# Interface edits in a minibinder against a Methylobacterium SGNH esterase-type protein

A phenylalanine, set in a loop among aliphatic residues and a glycine, marked the site examined here, which also took in a nearby strand and a helix. The target was an SGNH hydrolase-type esterase domain-containing protein from Methylobacterium, and the sequence used may be a single domain of it.

Target sequence: MFLAGNSHAEIVGTALARWMPVVNGGIGGTSARGYAAQLDALVFGARAGTAVLFVGTNDILRRADPLSEATRSGFEAAAVRILDWLCAHADRVLVAAVPPLGPEAAAIRDPAAVDTYTAALRSLCEQRGRRFSCRFFDPFAGLRNGEPGLTTQAAPPDGVHLRDYDSVAAELAALMTVR

Starting minibinder (66 residues): MIISEDELRRIREELRKVRLISRRLRDEDGNIVYEVRFAVNINGRIFRVKAIFNDDDVELEIEEYR

A model of the two together, with the target as the first chain:
């Protein structure tokens, strides 16, 4: 299994080793554009069985105006490049929802953009599901229990990373056994 | 951290498989090297491994995940 995207991928990849061998291609702090810029450095001498993508958390900075059309279009273009690359190099692609933020992160990241960026990822994945094995999943659904884009279950002090990546890894491992 | 000879051998066996999926980098001298980051479970012990390699040499950084 190949993990792609930001710090969520990086951390999940270590936790997932309880269930399966993992190659960790996560890049902490990366945006979708930042990750897309790294694709030509990836060397795949063989296809991956499954690739998993975690992006969006570093694309919803308030400074970037993430609900503007310009910023959303830039994210979607980068996400298209990543997904097309993953679909070409893996037999199956799994795309994660954007996790909700702890309140500590809301000064820098815009919680109002979380669901919009999740919907964009879902739509891009569904568009590819006719030709490729591309499946959207939300391992963070249990954290969405209040204000949109917010959770009380992110790890202080940053409000970005989760207290529990083992649960995310377990859900991902369960998806590997279900058609 | 103490790693047995058997554990190190199994890490090297896994590297032989996963090195086909790597990231191209340049070292301090500008030479092309490759990186793979992976994790293995060996009898309940989980190891995080970063391998930097070329055609001739492999350097491993190994941590136990708790």
């Amino acid at each position: 299994m190949f993990l792609a995207g930001n710090s969520h991928a990086e951390i999940v990849g270590t936790a997932l080793a309880r269930w399966m061998p993992v190659v960790n291609g996560g890049i902490g702090g990366t945006s979708a554009r930042g990750y897309a810029a790294q694709l030509d450095a990836l060397v795949f001498g063989a296809r991956a069985g499954t690739a998993v993508l975690f992006v969006g958390t570093n694309d919803i900075l308030r400074r970037a105006d993430p609900l503007s059309e310009a910023t959303r279009s830039g994210f979607e273009a980068a996400a298209v490049r990543i997904l097309d690359w993953l679909c070409a190099h893996a037999d199956r692609v799994l795309v994660a929802a954007v996790p909700p933020l702890g309140p500590e992160a809301a000064a820098i990241r815009d919680p109002a953009a979380v669901d919009t960026y999740t919907a964009a990822l879902r739509s891009l994945c569904e568009q590819r599901g006719r030709r490729f094995s591309c499946r959207f999943f939300d391992p963070f659904a249990g954290l969405r229990n209040g204000e949109p884009g917010l959770t009380t279950q992110a790890a202080p002090p940053d409000g970005v990373h989760l207290r529990d990546y083992d649960s995310v890894a377990a859900e991902l491992a369960a998806l590997m056994t279900v058609r | 951290m103490i790693i047995s000879e058997d554990e190190l051998r199994r890490i090297r066996e896994e590297l032989r498989k996963v090195r086909l999926i790597s990231r191209r980098l340049r070292d301090e001298d500008g030479n092309i090297v490759y990186e793979v980051r992976f994790a293995v479970n060996i009898n309940g012990r989980i190891f995080r491994v970063k391998a930097i390699f070329n055609d001739d040499d492999v350097e491993l950084e190994i941590e136990e995940y708790r």

All structures and outcomes below were computed predictions, not laboratory measurements. Each design was made from the best one so far, called the template, and compared with it.

At the start, the binder's second strand formed backbone hydrogen bonds with target V22 and N24. Its first strand and the preceding loop did the same with target A41, V43 and G45, placing binder I21 against the loop phenylalanine, target F44. Its third strand lay against the target helix bearing T14 and R18.

## Design 1: R23Q

Binder R23, in the first strand, rested against target A41 and L42 and was replaced by glutamine. The modelled interface after R23Q was plausibly less stable, and the template was retained.

Q23 touched the same residues, so the contacts did not explain the decline. Arginine's greater reach or its positive charge may have mattered.

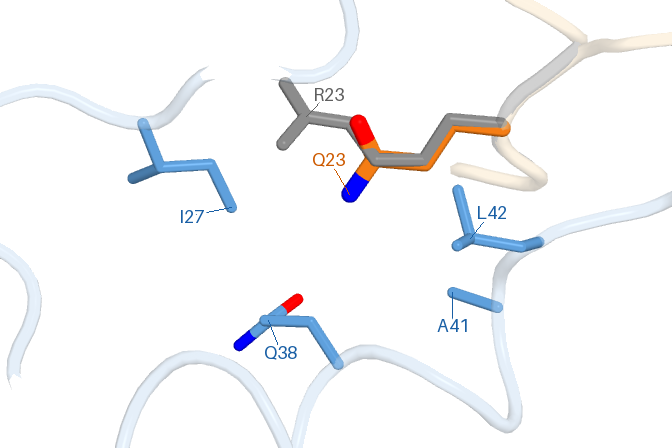
R23Q near target I27, Q38, A41 and L42, with the old side chain in gray, the new one in orange and target residues in blue. Dashes in these pictures mark polar contacts in a single prediction; some don't hold up in repeat predictions, and the text doesn't count them.

## Design 2: E14R and R48Q

Binder E14, in the helix, grazed target P21 and became arginine, while R48, in the third strand, lay against target T14 and became glutamine. The predicted binding outlook was likely neutral, and neither edit was kept.

R14 settled against P21, and Q48 added a hydrogen bond to T14 while staying in contact. Either these gains were worth little or the two edits offset each other.

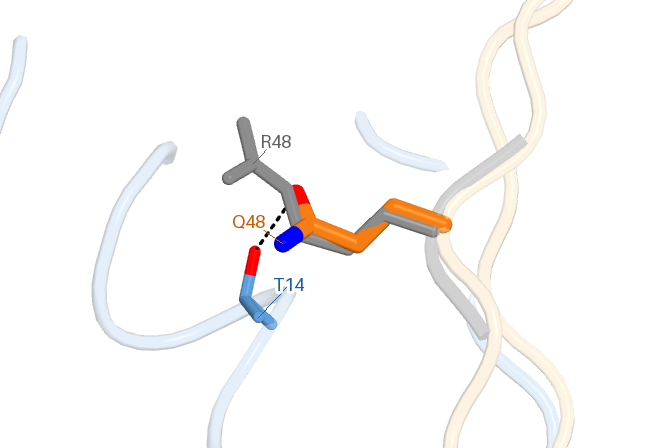
R48Q beside target T14.

## Design 3: E14I and K17R

Binder E14, with its marginal contact to target P21, became isoleucine. K17, also in the helix and without a steady target partner, became arginine. Set against the template, the variant was a stronger predicted binder, and both edits were carried forward.

Neither new side chain held a consistent target contact. Elsewhere, binder L20 reached target A46, and binder N41 hydrogen-bonded to the backbone of target R18. The benefit may have been indirect, perhaps through the seating of the helix, and could not be assigned to either edit.

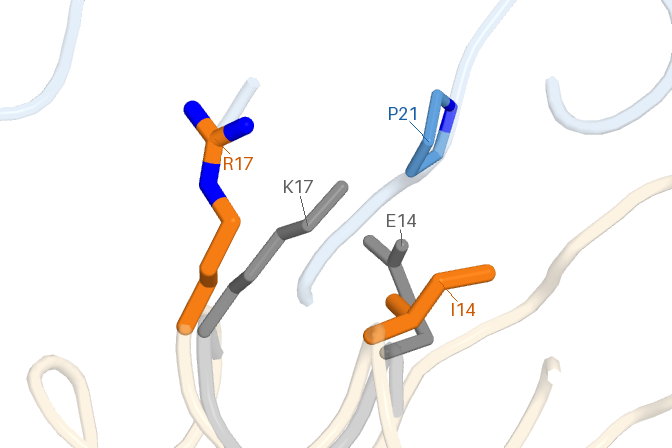
E14I and K17R, shown with target P21.

## Design 4: I21V and F38W

Binder loop residue I21, nestled against target F2, F44 and A48, was shortened to valine. F38, in the second strand against target V23, was enlarged to tryptophan. With these edits, affinity was expected to fall, and the template stood.

V21 kept F2 and F44 but lost A48, and W38 only brushed target V22, V23 and N24. The bond from binder N41 to target R18 also disappeared. Valine may have underfilled the hydrophobic patch, or the indole may have fitted poorly beside the paired strands.

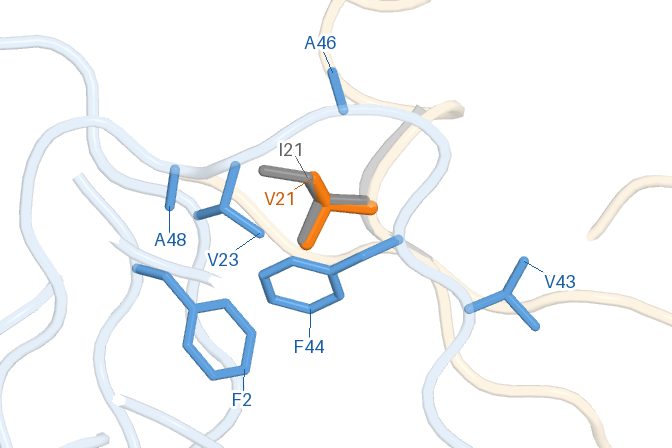
I21V among target F2, V23, F44 and A48.

## Design 5: S22E

Binder loop residue S22, whose backbone hydrogen-bonded to that of target V43, became glutamate. The computed interface after S22E was plausibly far less stable, and the edit was dropped.

The backbone bond survived, but neighbouring contacts changed. Binder L20 lost its packing against target G45 and A46, and binder I21 exchanged target A48 for V23. A carboxylate here may have displaced the loop from this largely nonpolar stretch of the target.

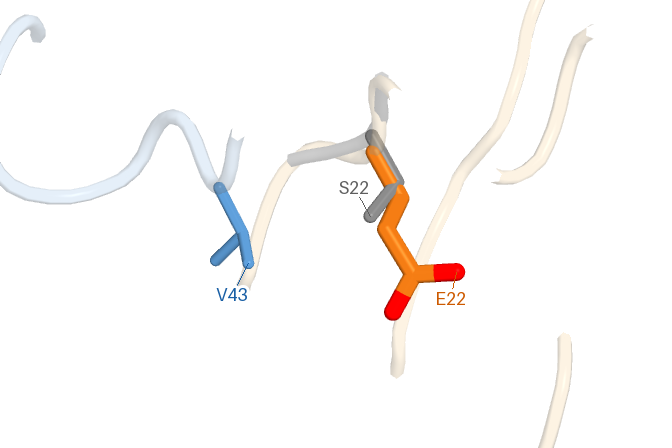
S22E beside target V43.

## Design 6: L20S, I21Y and A39S

Binder L20, which lay against target G45 and A46, became serine, and I21, against target F2, F44 and A48, became tyrosine. A39, in the second strand and backbone-paired with target V22, became serine. The predicted binding outlook was likely positive, and this design became the template.

Y21 contacted target V23, F44, R47 and A48 and hydrogen-bonded to the R47 backbone. Both serines preserved the existing backbone bonds, although S20 gave up leucine's packing. Tyrosine's broad ring and polar tip offered a plausible explanation, but its contribution was not isolated.

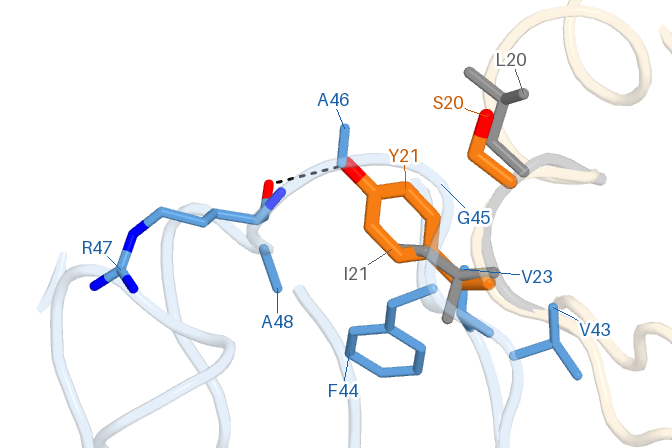
I21Y and L20S with target V23, F44, G45, A46, R47 and A48.

## Design 7: S22G and N41E

Binder S22, backbone-bonded to target V43, became glycine. N41, in the second strand and now only skimming target A17 and R18, became glutamate. The variant was predicted to bind about as well as the template, which was retained.

G22 kept the bond to V43, consistent with an interaction that needs no side chain. E41 leaned on R18, but no salt bridge appeared, which may explain why the opposite charges brought no evident gain.

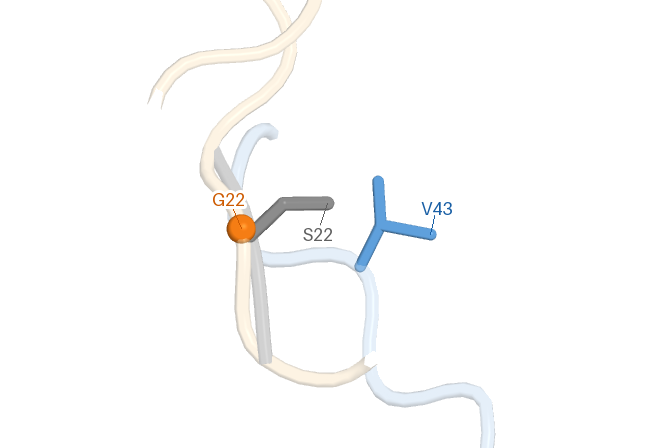
S22G beside target V43.

## Design 8: R23I and R37Y

Binder R23, then hydrogen-bonded to target Q38 and resting on L42, became isoleucine. R37, in the second strand, became tyrosine; it had formed a salt bridge with target E10 and hydrogen bonds to the backbones of target N24 and G26. With both edits, affinity was expected to fall sharply, and neither was kept.

The binder could not be placed reliably on the target, so no new contacts could be read. Neither replacement could reproduce arginine's charge and flexible reach, a likely cause, although their shares of the loss were unresolved.

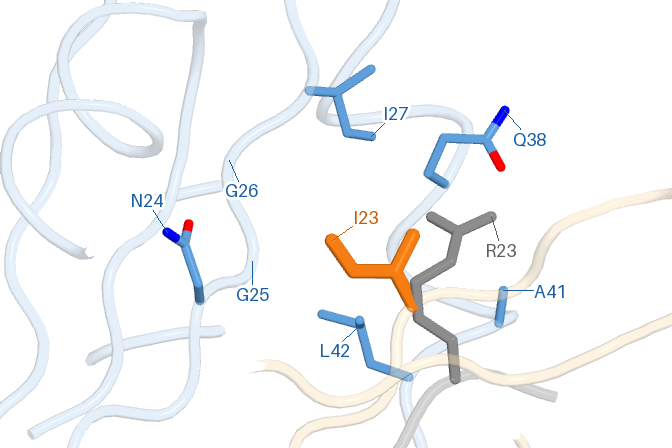
R23I with target G26, I27, Q38, A41 and L42.

## Design 9: I46F

Binder I46, in the third strand against target R18, became phenylalanine. The modelled interface after I46F was plausibly more stable, and the edit entered the template.

F46 covered target A17 as well as R18. Binder R37 also gained packing against target N24, and binder Y65 a hydrogen bond to the backbone of target T14. The flat ring probably suited the surface formed by alanine's methyl group and arginine's aliphatic stem.

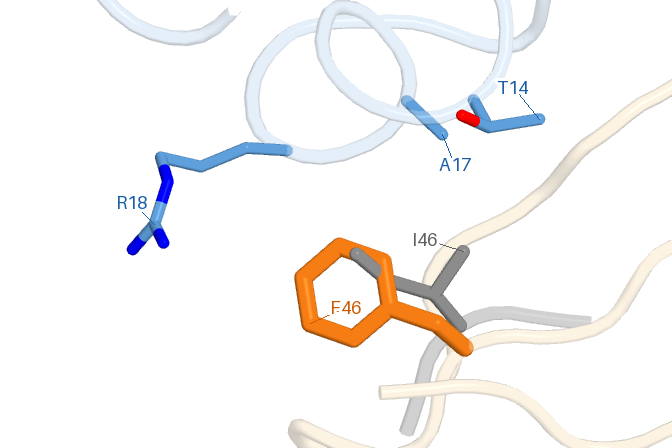
I46F beside target T14, A17 and R18.

## Design 10: S22R and E35R

Binder S22, the backbone partner of target V43, became arginine, as did E35, a second-strand residue with no persistent target contact. The computed binding outlook was likely positive, and both edits were carried forward.

R22 kept the backbone pairing and made a further hydrogen bond to the V43 backbone, whereas R35 found no steady partner. Binder Y21 gained target F2 and binder R24 gained V43, while binder R48 left target T14. R22 may have secured the loop, but the charge reversal at position 35 could also have contributed.

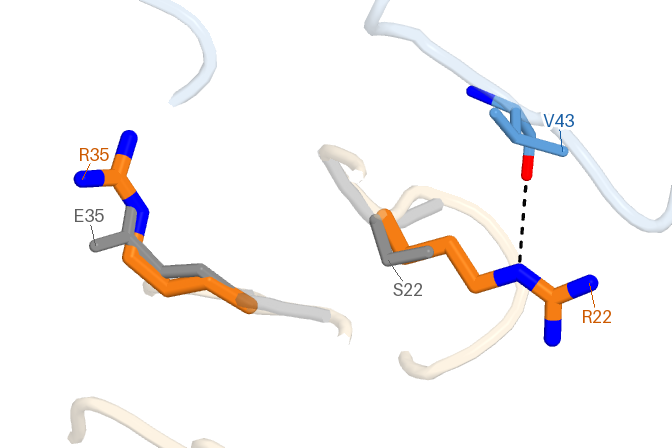
S22R and E35R, shown with target V43.

## Design 11: Y21I, S39D and F46I

Binder Y21, spanning target F2, V23, F44, R47 and A48, reverted to isoleucine, as did F46, which lay on target A17 and R18. S39, backbone-paired with target V22, became aspartate. Set against the template, the variant was a weaker predicted binder and was set aside.

I21 lost both the packing and the hydrogen bond to R47, and binder R22 lost its added bond to target V43. In contrast, D39 gained target G13 and T14 and a hydrogen bond to N24, and I46 touched T14 as well as A17 and R18. The new contacts may not have made up for the missing aromatic rings, or aspartate may have carried its own desolvation cost.

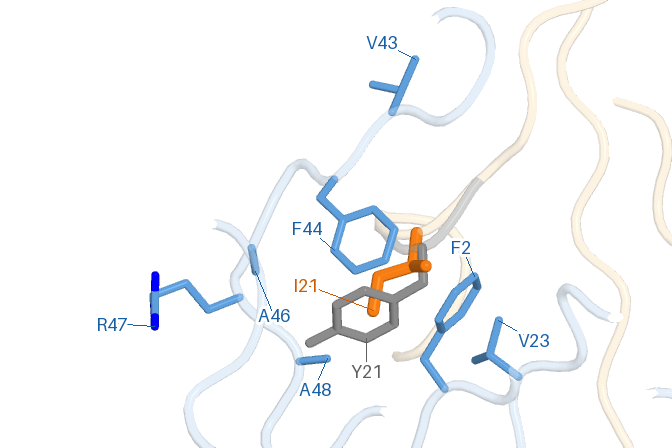
Y21I among target F2, V23, F44, R47 and A48.

## Design 12: V18L, R37L and Y65F

Binder V18, in the helix against target V23, became leucine, as did R37, the partner of target E10, N24 and G26. Y65, near the C-terminus, touched target T14 and bonded to its backbone; it became phenylalanine. With these edits, affinity was expected to fall, and the template was unchanged.

L18 and F65 kept their packing, but F65 lacked the hydrogen bond, and L37 retained only the backbone pairing with N24. Binder Y21 also lost target F2, and binder R22 its added bond to target V43. Removal of polar interactions, including the E10 salt bridge, was a likely cause, although no edit was tested alone.

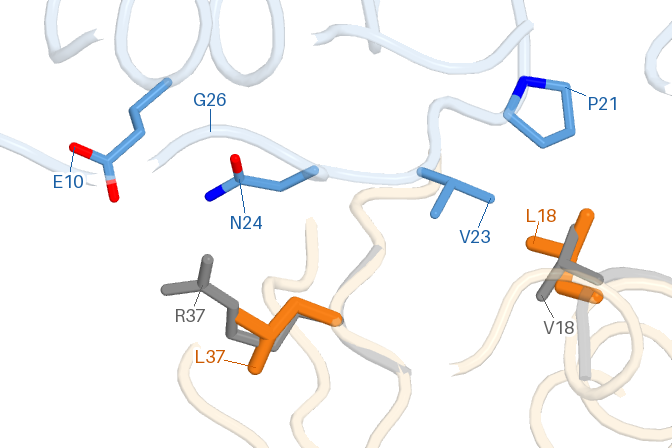
R37L and V18L with target E10, P21, V23, N24 and G26.

## Design 13: R23T

Binder R23, now lying across target Q38, A41 and L42, became threonine. The predicted interface after R23T was plausibly less stable, and arginine was retained.

T23 reached only A41, although binder R48 regained target T14. Threonine generally suits strands, but it was probably too short to cover this surface.

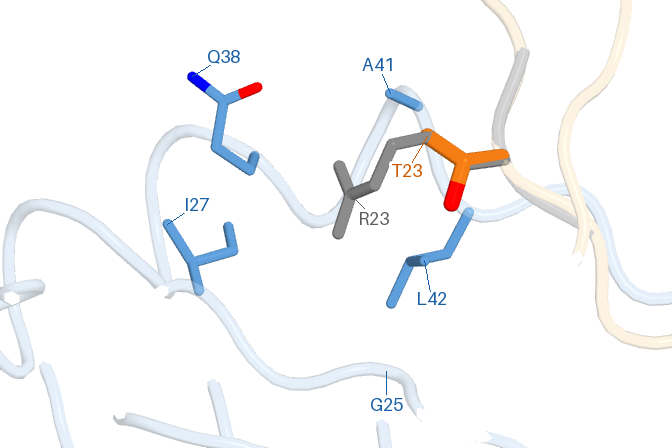
R23T near target I27, Q38, A41 and L42.

## Design 14: R23P

The same binder arginine, against target Q38, A41 and L42, became proline. The modelled binding outlook was likely very negative, and the template stood.

No dependable bound arrangement emerged. Proline lacks an amide hydrogen and restricts the backbone, so it may have distorted the segment where binder R22 and R24 paired with target V43 and A41.

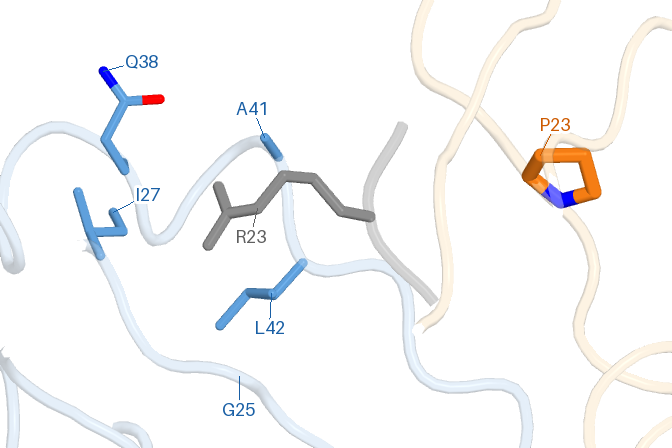
R23P laid onto the template's pose, with target I27, Q38, A41 and L42.

## Design 15: V18I and R23Q

Binder V18, against target V23, became isoleucine, and R23, against target Q38, A41 and L42, became glutamine. The variant was a far weaker predicted binder than the template and was not adopted.

I18 still touched V23, while Q23 lost Q38. Binder Y21, R37 and V40 lost their packing against target F2, N24 and P21, respectively, although R37 gained a hydrogen bond to the N24 backbone and binder R48 regained target T14. R23Q alone had been unfavorable in design 1, and the larger decline here may have reflected V18I or the changed template.

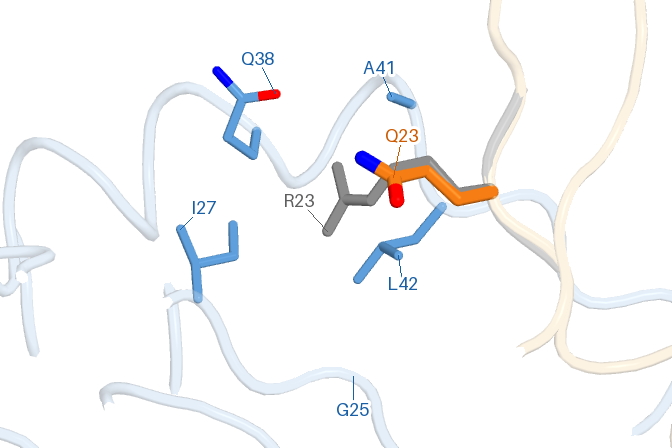
R23Q near target G25, I27, Q38, A41 and L42.

## The final design

The best design overall was design 10, which carried E14I, K17R, L20S, I21Y, S22R, E35R, A39S and I46F. It was predicted to bind far better than the starting minibinder, and its interface was modelled with confidence.

Final sequence: MIISEDELRRIREILRRVRSYRRRLRDEDGNIVYRVRFSVNINGRFFRVKAIFNDDDVELEIEEYR

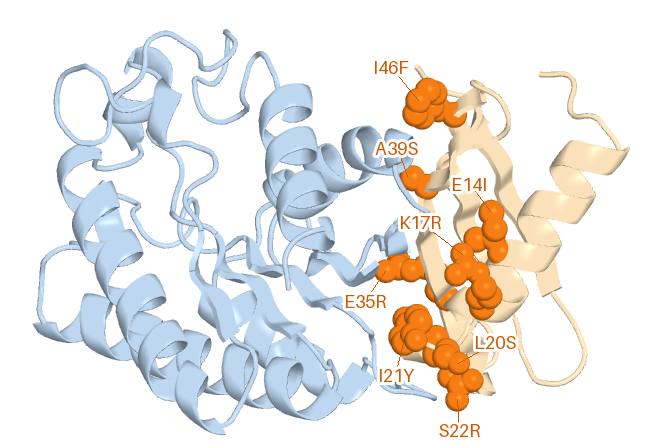
The whole final complex, with the target in pale blue, the binder in pale orange and side chains that differ from the start as orange spheres.

## What the predictions favored

The favored interface rested on backbone pairing, joining binder positions 20, 22 and 24 to target G45, V43 and A41, and binder positions 37 and 39 to target N24 and V22. Around this framework, the predictions favored phenylalanine at binder position 46, over target A17 and R18, and tyrosine at 21, in the patch around target F44. Only the former was shown by a single edit. Binder V18 and F38 supplied nonpolar cover for target V23.

Arginine was preferred at binder position 23, along target Q38, A41 and L42, where every design with a replacement fared worse. Combined edits also supported arginine at 37, opposite target E10, and at 22, beside the V43 backbone.

The predictions disfavored glutamate at binder position 22 and proline or shorter side chains at 23. With less certainty, since the edits came in groups, they also disfavored valine at 21, uncharged residues at 37, tryptophan at 38 and aspartate at 39. Added contacts alone did not reliably improve predicted binding.